Antibody Fv variants against a DUF4326 domain-containing protein

The starting design is an antibody Fv, a pair of heavy-chain and light-chain variable domains, and the prediction leaves it uncertain how it sits on its target, a DUF4326 domain-containing protein. All structures and binding effects described here come from computation, not experiment.

Target sequence: MTAVVNKHTHIKTPNDTYIGRGGKWGNPFVIGKDGDRNEVVRKYRCMITANDKLLADIHELKGRNLVCFCAPKLCHGDILKELADRS

Starting design: VH: QVQLVQSGAEVKKPGASVKVSCKASGYSFDWVFFHWVRQAPGQGLEWMGRIHDGIGETKYAPRLQDRVTMTRDTSTSTVYMELSSLRSEDTAVYYCARDDYDSEESDGYMLYWGQGTTVTVSS VL: DVVMTQSPLSLPVTLGQPASISCKSSQSLQLWPNLHMLNWFQQRPGQSPRRLIYKASNLDSGVPDRFSGSGSGTDFTLKISRVEAEDVGVYYCMQSSYEGDTFGQGTRLEIK

A model of the two together, with the target as the first chain:
Amino acid sequence: MTAVVNKHTHIKTPNDTYIGRGGKWGNPFVIGKDGDRNEVVRKYRCMITANDKLLADIHELKGRNLVCFCAPKLCHGDILKELADRS
Amino acid sequence: QVQLVQSGAEVKKPGASVKVSCKASGYSFDWVFFHWVRQAPGQGLEWMGRIHDGIGETKYAPRLQDRVTMTRDTSTSTVYMELSSLRSEDTAVYYCARDDYDSEESDGYMLYWGQGTTVTVSS
Amino acid sequence: DVVMTQSPLSLPVTLGQPASISCKSSQSLQLWPNLHMLNWFQQRPGQSPRRLIYKASNLDSGVPDRFSGSGSGTDFTLKISRVEAEDVGVYYCMQSSYEGDTFGQGTRLEIK
Repeated sequence: MTAVVNKHTHIKTPNDTYIGRGGKWGNPFVIGKDGDRNEVVRKYRCMITANDKLLADIHELKGRNLVCFCAPKLCHGDILKELADRS
Repeated sequence: QVQLVQSGAEVKKPGASVKVSCKASGYSFDWVFFHWVRQAPGQGLEWMGRIHDGIGETKYAPRLQDRVTMTRDTSTSTVYMELSSLRSEDTAVYYCARDDYDSEESDGYMLYWGQGTTVTVSS
Repeated sequence: DVVMTQSPLSLPVTLGQPASISCKSSQSLQLWPNLHMLNWFQQRPGQSPRRLIYKASNLDSGVPDRFSGSGSGTDFTLKISRVEAEDVGVYYCMQSSYEGDTFGQGTRLEIK
């Protein structure tokens, strides 16, 4: 089962994948500049679902701990988990 | 204030390996990427790869992936770049750069840079 | 393999005059309308690179507002409205829209 976990509360495991900024799965949209939290997450969803290369790799996330700084707040990790679980 | 301090200059023979270190100080946040970028004399910048200092995940430039290895020591906030099978064209200044993402409201991609490490490969 | 091509490679400029540097990518850097992960770096003589601009047009803190970035798709421009002596150095564009960051060749700005 794919999980979105917060780096600050998560105990590191070999099953961790970083999804934060600067990485392959990072959210390039900035809260405040690109919208509020809901708008930023919506933009991320639209962007990633239009990206055939990333979608081809989404299965890599299935069953892993997706490590971010935003959980349990709504974030791009929730989109990645949804997509990975359907792959 | 975050500072990146790199190891000292190195002189190597062709065929040898070199390992350059980059230590971050003045900052406690440790789940970011460090990047390595090199610059041959009179030449431009070439991105070599990155390593996540928390998880250790790496991505290398395709041209170098067979010869470069990046590692880290999370306890000392230090990352390392090792380049093997050195050639004269590997003579360059090697820079480390560090991301800084301290909020969802900022973009700190490759924001802090080390002083550079000169590696000379004698031909 | 995104190739970044800068022009000109050498840019002599009279103090107080504007400067313009072009950067072209071999494929579109657009990830979303008005979203391009295109960065500009300045390297002063003898110094490490310094980021000036991120996401094509966003000025980093502490960078003078005489610097500006623009562009979309494959074509990007860095402008300096009035060149000062401290602006001497080499300017690089870099894409981070796709895995495997790539730099342009650099543009050397000098006072003539």

Residues are numbered sequentially along each chain, not by an antibody numbering scheme. Heavy-chain and light-chain residues belong to the binder, whose binding loops are called CDRs. Each step makes one mutation in the reference, meaning the best design so far, and is compared with it.

1. What does heavy-chain p.Trp31Gln do in CDR-H1? Result: The variant ranks worse, and the starting design remains the reference. A large aromatic ring gives way to a flexible polar amide. Neither design can be placed reliably on the target, so no particular contact explains the difference, though the loss of broad packing surface is a plausible cause.

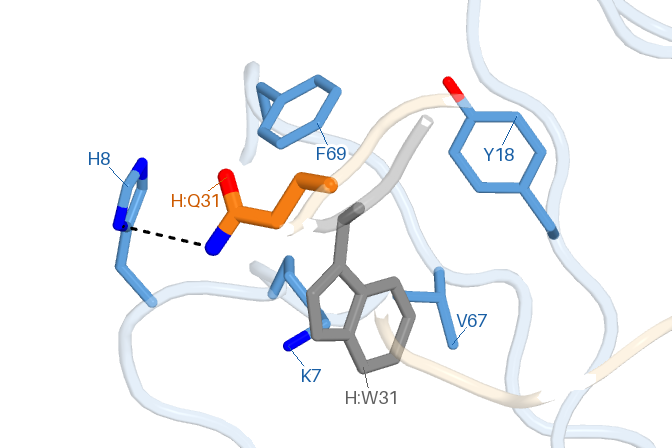
Heavy-chain p.Trp31Gln is shown with the old side chain in gray, the new one in orange, and target Lys7, His8, Tyr18, Val67 and Phe69 in blue. Each close-up shows one of several predicted models, with close polar atoms joined by dashes; the discussion ignores those that don't recur across predictions.

2. How does heavy-chain p.Ser103Asp fare in CDR-H3? Result: It is predicted to bind better and becomes the reference. The complex now has a defined arrangement, in which the backbone of Asp103 hydrogen-bonds to target Arg21. Serine has the same backbone atoms, so the benefit may be indirect: aspartate could favor a suitable loop shape, or its negative charge could suit the nearby arginine.

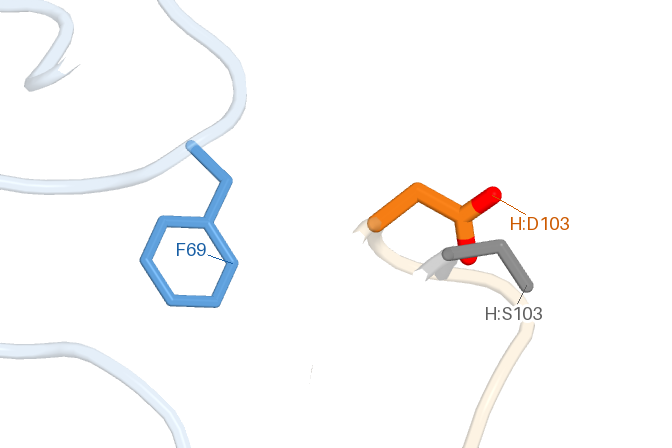
Heavy-chain p.Ser103Asp is shown beside target Phe69.

3. What follows from reversing a CDR-L2 charge with light-chain p.Lys55Glu? Result: The predicted loss is large, and lysine stays. Lys55 donates a hydrogen bond to the backbone of target Pro28 and forms a salt bridge with target Asp34. Glutamate can do neither and may repel the aspartate, which could explain why the variant has no dependable placement.

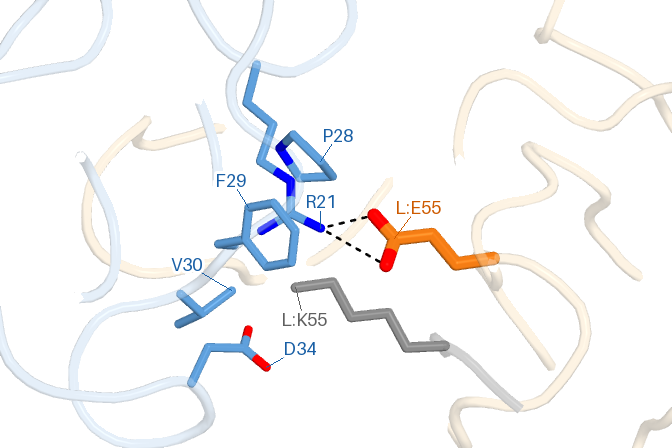
Light-chain p.Lys55Glu appears with target Arg21, Pro28, Phe29, Val30 and Asp34.

4. How does heavy-chain p.Arg50Tyr in CDR-H2 compare with the reference? Result: It ranks far worse and is set aside. Arg50 hydrogen-bonds to the backbone of target Gly22, whereas with tyrosine the binding arrangement becomes uncertain. A rigid, neutral ring probably fits poorly in a space occupied by a long, flexible, charged side chain.

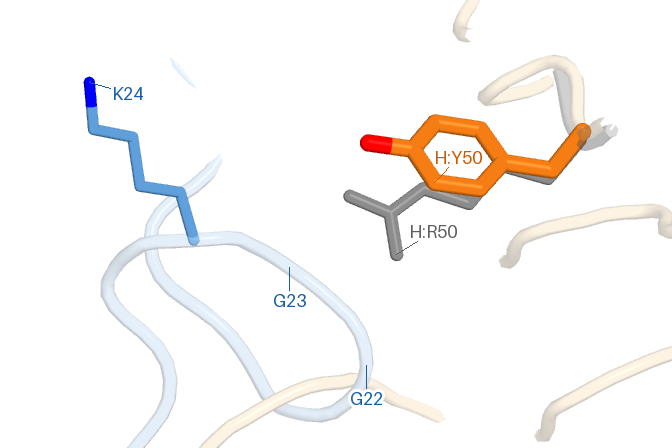
Heavy-chain p.Arg50Tyr is laid onto the earlier design's pose, near target Gly22, Gly23 and Lys24.

5. What is the effect of heavy-chain p.Phe33Asn in CDR-H1? Result: The mutation is expected to hurt, so phenylalanine is kept. Its ring lies against target Tyr18, Gly22 and Gly23, and asparagine trades that packing for a hydrogen bond to the Gly22 backbone. Heavy-chain Asp30 and Glu104 also lose their backbone hydrogen bonds to target Lys7 and Arg21, respectively, and heavy-chain Tyr101 leaves Gly22. Glycines expose the main chain, and a flat ring seems to cover it better than a small amide.

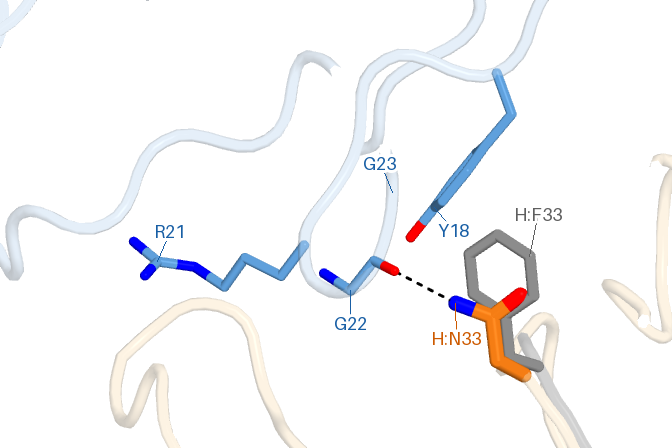
Heavy-chain p.Phe33Asn is drawn with target Tyr18, Arg21, Gly22 and Gly23.

6. What happens with light-chain p.Trp32Ile in CDR-L1? Result: It is predicted to destabilize the complex greatly and is not kept. Trp32 covers a hydrophobic patch formed by target Phe29, in a loop, and Cys46 and Met47, in a helix. The isoleucine variant cannot be placed with confidence. Hydrophobicity alone appears insufficient, perhaps because a short, branched side chain cannot span the patch.

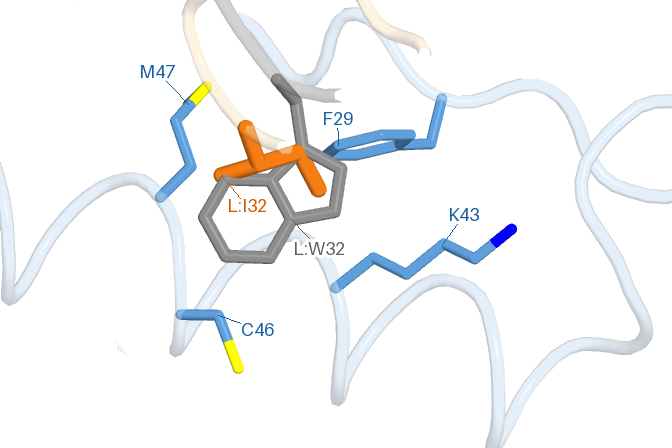
Light-chain p.Trp32Ile is shown with target Phe29, Lys43, Cys46 and Met47.

7. Where does heavy-chain p.Asp103Phe in CDR-H3 rank? Result: It ranks far worse, so Asp103 carries forward. The reference has a backbone hydrogen bond from this position to target Arg21, while the variant has no clear position on the target. Since aspartate outranks both serine and phenylalanine, the site seems to prefer a compact, acidic side chain.

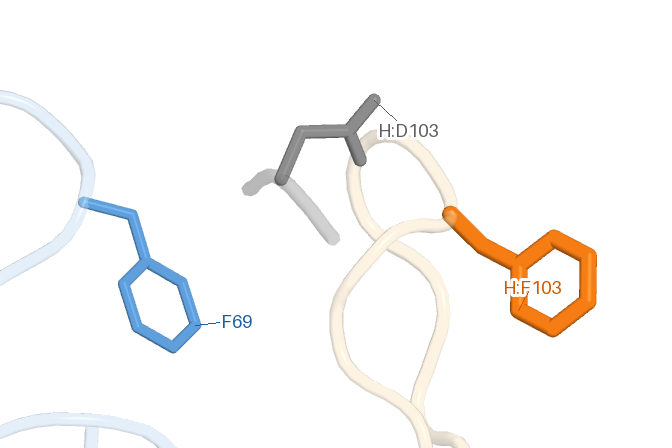
Heavy-chain p.Asp103Phe is overlaid on the earlier design's pose beside target Phe69.

8. How does the design respond to heavy-chain p.Tyr109Asp in CDR-H3? Result: It is predicted to bind much worse, and the reference stands. Tyr109 rests against target Gly22, but with aspartate the interface is no longer well defined. That modest contact hardly explains so large an effect. The ring may also support the loop from within the antibody, a role a small charged group would fill poorly.

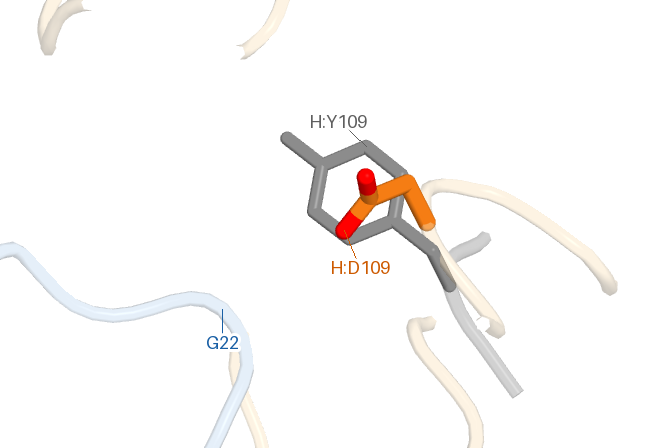
Heavy-chain p.Tyr109Asp appears next to target Gly22.

9. What comes of light-chain p.Met37Gly in CDR-L1? Result: A large predicted loss follows, and methionine is retained. Met37 only grazes target Pro28, yet the glycine variant lacks a reliable binding arrangement. Direct contact does not account for this. Removing the side chain may leave a cavity in the antibody and loosen the loop that carries light-chain Trp32.

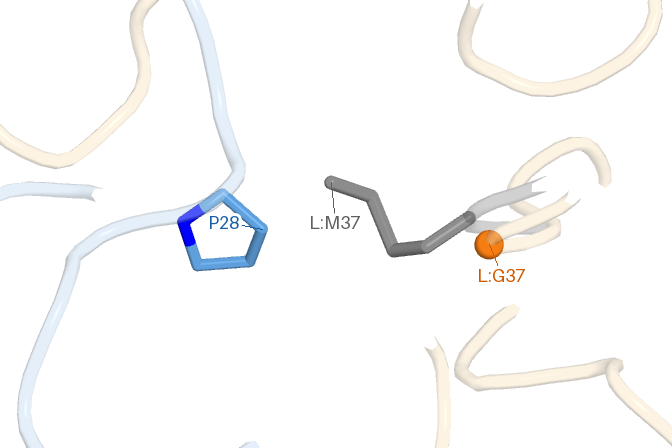
Light-chain p.Met37Gly is laid onto the earlier design's pose beside target Pro28.

10. What does heavy-chain p.His52Leu do in CDR-H2? Result: It is predicted to stabilize the complex and becomes the new reference. Both side chains meet target Tyr18, and nonpolar leucine may suit that ring better than polar histidine. Heavy-chain Asp30 exchanges its bonds to target Lys7 for a salt bridge with target Lys12, while heavy-chain Asp102 pairs with Lys7. Light-chain Trp32 also reaches target Ala50, and heavy-chain Tyr109 leaves target Gly22, so the gain may not be purely local.

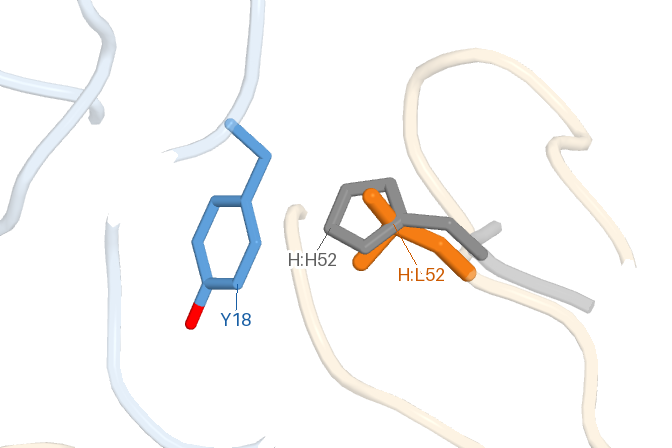
Heavy-chain p.His52Leu is shown against target Tyr18.

11. How does heavy-chain p.Glu104Tyr in CDR-H3 fare? Result: It ranks about the same, and glutamate stays. Glu104 forms a salt bridge with target Arg37 and lies against target Ile31 and Phe69. Tyrosine keeps the main-chain hydrogen bond with Ile31, spreads onto target Asn27, Val40, Val41 and Cys70, and hydrogen-bonds to target His76. Heavy-chain Asp103 picks up salt bridges with Arg37 and target Lys73. However, heavy-chain positions 103 and 104 lose their backbone bonds to target Arg21, and heavy-chain Asp102 parts from target Lys7. The gains and losses appear to cancel.

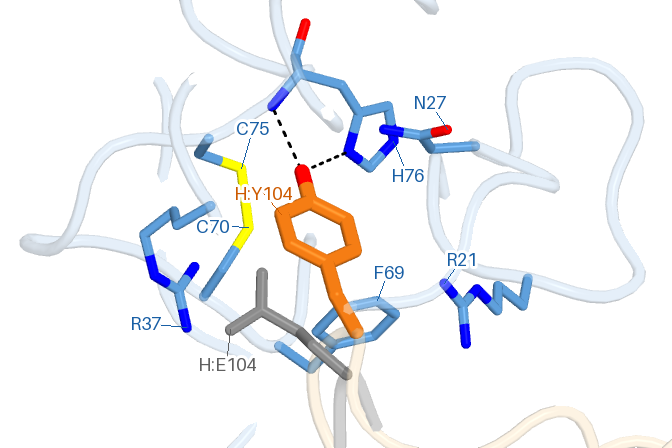
Heavy-chain p.Glu104Tyr is drawn among target Arg21, Asn27, Arg37, Phe69, Cys70, Cys75 and His76.

12. What is the outcome of heavy-chain p.Trp31Arg in CDR-H1? Result: This is expected to hurt badly and is dropped. In the reference, Trp31 nestles among target Lys7, Lys12, Tyr18 and Val67, whereas the arginine variant has no trustworthy placement. The mutation removes an aromatic surface and would bring a positive charge close to the lysines, both of which are probably unfavorable.

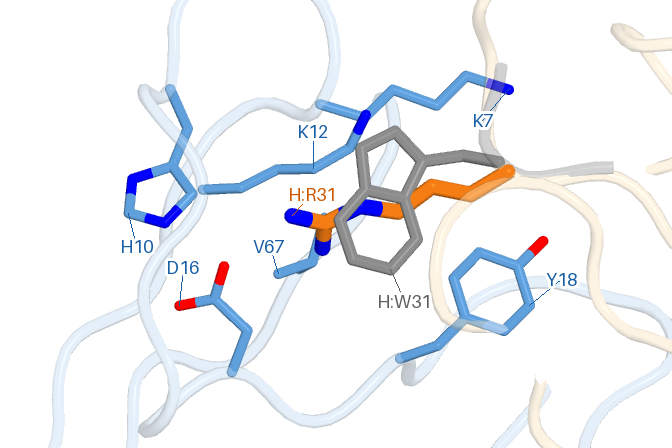
Heavy-chain p.Trp31Arg is overlaid on the earlier design's pose, with target Lys7, His10, Lys12, Asp16, Tyr18 and Val67.

13. What happens with heavy-chain p.Asp102Val in CDR-H3? Result: Predicted binding is essentially unchanged, and the reference is kept. The salt bridge from Asp102 to target Lys7 gives way to a glancing contact with target Phe69. Light-chain Tyr54 gains a hydrogen bond to target Lys33, while light-chain Lys55 and Trp32 lose contact with target Asp34 and Ala50, respectively. The lost salt bridges may be worth little, as is common when charges are exposed to water.

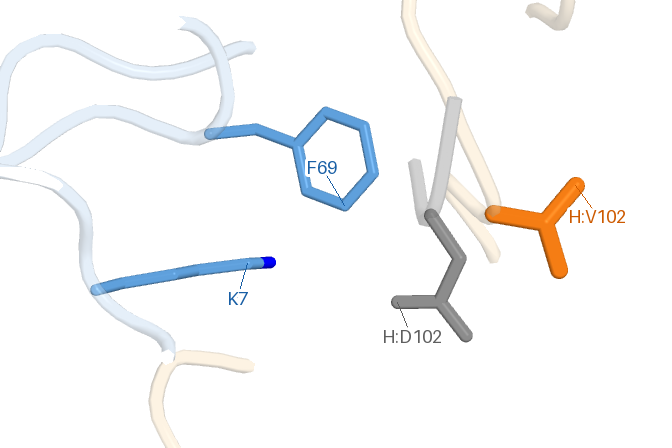
Heavy-chain p.Asp102Val appears with target Lys7 and Phe69.

14. Where does heavy-chain p.Tyr101Val in CDR-H3 rank? Result: It comes out roughly level with the reference and is not adopted. Tyr101 leans on target Arg21 and Gly22, while the smaller valine makes no lasting contact. Neighboring heavy-chain Asp102 switches from target Lys7 to Arg21, forming a salt bridge and a hydrogen bond to its backbone. This rearrangement may compensate for the missing ring.

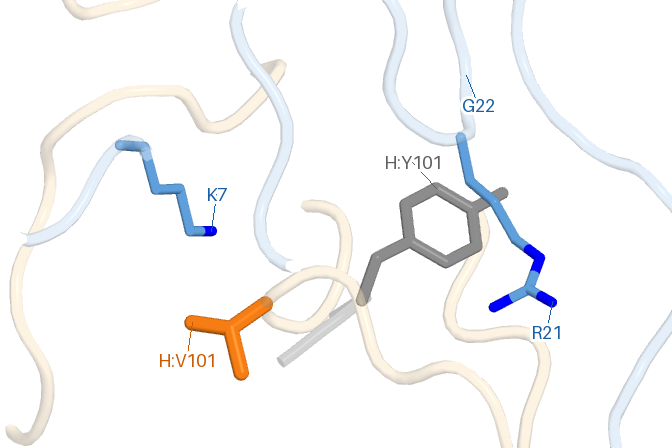
Heavy-chain p.Tyr101Val is shown with target Lys7, Arg21 and Gly22.

15. What follows from heavy-chain p.Leu52Tyr in CDR-H2? Result: The variant is predicted to bind far worse, so leucine remains. Leu52 sits against target Tyr18, but with tyrosine the antibody's position becomes uncertain. As leucine also outranks histidine, this spot seems to favor a medium-sized aliphatic group over a ring bearing polar atoms, and tyrosine may simply be too large.

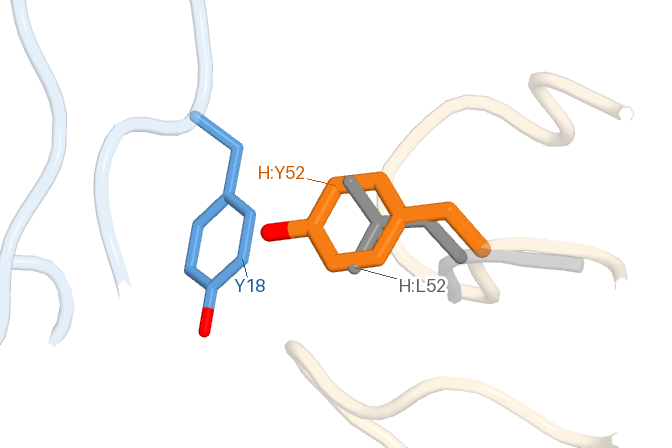
Heavy-chain p.Leu52Tyr is drawn beside target Tyr18.

16. How does heavy-chain p.Trp31Tyr in CDR-H1 compare? Result: It is a predicted loss, and tryptophan stays. Tyrosine still touches target Lys7, Lys12, Tyr18 and Val67 and adds a hydrogen bond to target Asp16, so the contacts alone do not explain the ranking. Given that glutamine and arginine also fall short, tryptophan's broader ring system probably fills this site more completely.

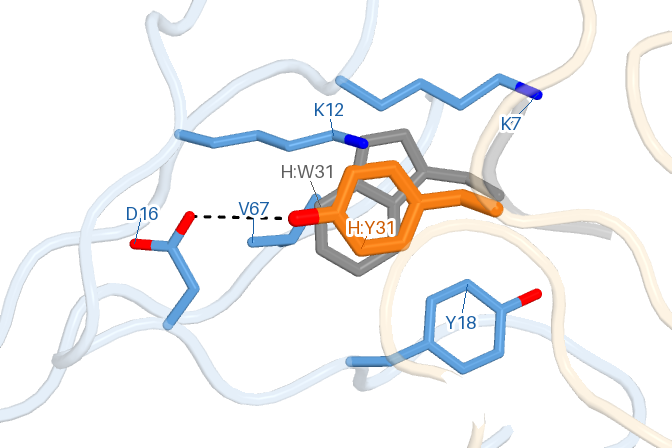
Heavy-chain p.Trp31Tyr appears among target Lys7, Lys12, Asp16, Tyr18 and Val67.

17. What is the effect of light-chain p.Trp32Phe in CDR-L1? Result: The predicted effect is about neutral, and the reference keeps tryptophan. Phenylalanine holds on to target Phe29, Cys46 and Met47 and touches Lys43 in place of Ala50, while heavy-chain Glu105 loses contact with target Ile31. Set beside the isoleucine variant, this suggests that the patch needs a flat aromatic face and accepts either size.

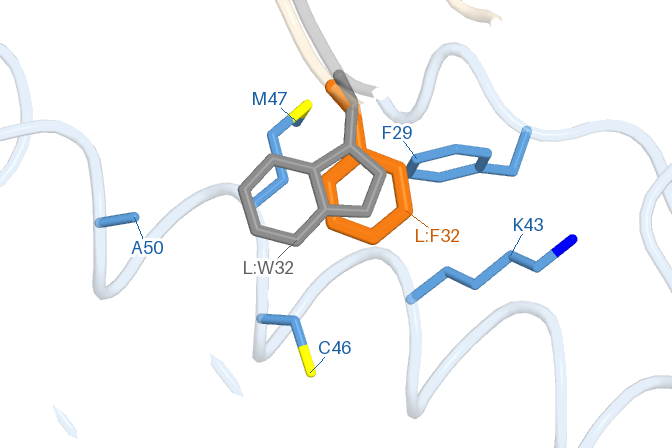
Light-chain p.Trp32Phe is shown with target Phe29, Lys43, Cys46, Met47 and Ala50.

18. What does light-chain p.Ser97Asn do in CDR-L3? Result: It is expected to help and becomes the reference. Neither residue makes a persistent contact with the target, so the effect is probably indirect, perhaps through loop shape. New packing joins light-chain Tyr98 to target Lys24, light-chain Leu31 to target Pro28, and heavy-chain Glu104 to target Cys70. It apparently outweighs the lost contacts of heavy-chain Arg50 with target Gly22, heavy-chain Asp102 with target Lys7, and light-chain Trp32 with target Ala50.

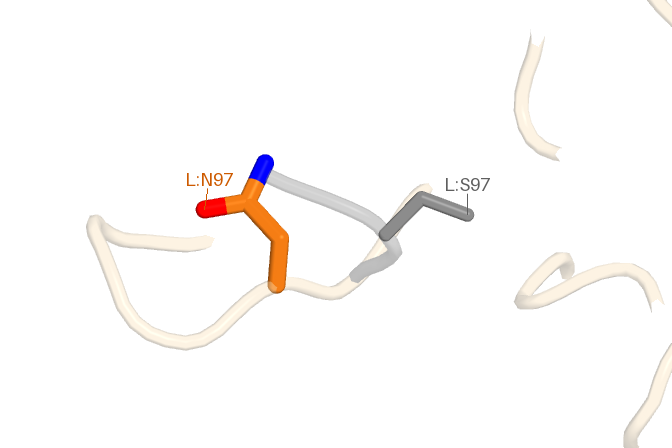
Light-chain p.Ser97Asn is shown with the old binder laid onto the new pose and no target residue close enough to draw.

The best design overall combines heavy-chain p.Ser103Asp and p.His52Leu with light-chain p.Ser97Asn. It ranks far better than the start, and its interface is predicted with moderate confidence.

Final design: VH: QVQLVQSGAEVKKPGASVKVSCKASGYSFDWVFFHWVRQAPGQGLEWMGRILDGIGETKYAPRLQDRVTMTRDTSTSTVYMELSSLRSEDTAVYYCARDDYDDEESDGYMLYWGQGTTVTVSS VL: DVVMTQSPLSLPVTLGQPASISCKSSQSLQLWPNLHMLNWFQQRPGQSPRRLIYKASNLDSGVPDRFSGSGSGTDFTLKISRVEAEDVGVYYCMQSNYEGDTFGQGTRLEIK

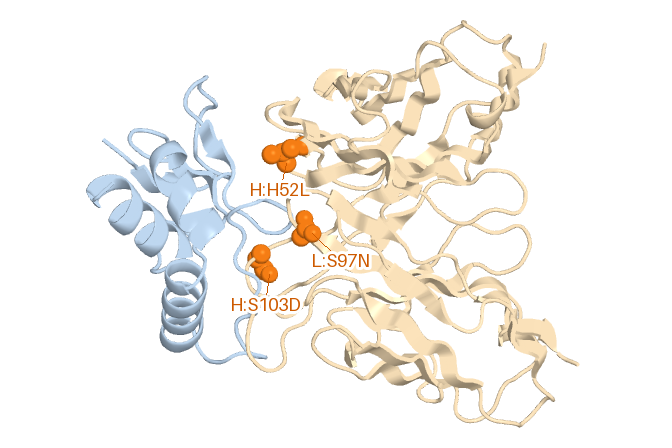
The whole final complex is shown with the target in pale blue, the binder in pale orange, and the side chains that differ from the start as orange spheres.

What does this target want from a binder? The predictions favor aromatic cover on two patches. Around target Tyr18, they favor tryptophan at heavy-chain 31, phenylalanine at heavy-chain 33 over target Gly22 and Gly23, and leucine at heavy-chain 52. On target Phe29, Cys46 and Met47, they favor tryptophan or phenylalanine at light-chain 32, with light-chain Leu31 and Leu35 covering nearby target Pro28.

Among polar contacts, they favor aspartate at heavy-chain 103, in a loop whose backbone bonds to target Arg21 and Ile31, and lysine at light-chain 55 as a donor to the Pro28 backbone. Heavy-chain 101, 102 and 104 are more tolerant, each accepting the one substitution tried. Light-chain Asn97 and Met37 and heavy-chain Arg50 and Tyr109 are preferred despite having no steady target contact in the final model, possibly because they support the loops.

The predictions argue against replacing the interface tryptophans with nonaromatic residues, placing like charges beside target Lys7, Lys12 or Asp34, and putting bulky rings at heavy-chain 52 or 103. They also disfavor giving up ring surface at heavy-chain 31 or 33, even when a new hydrogen bond comes in exchange.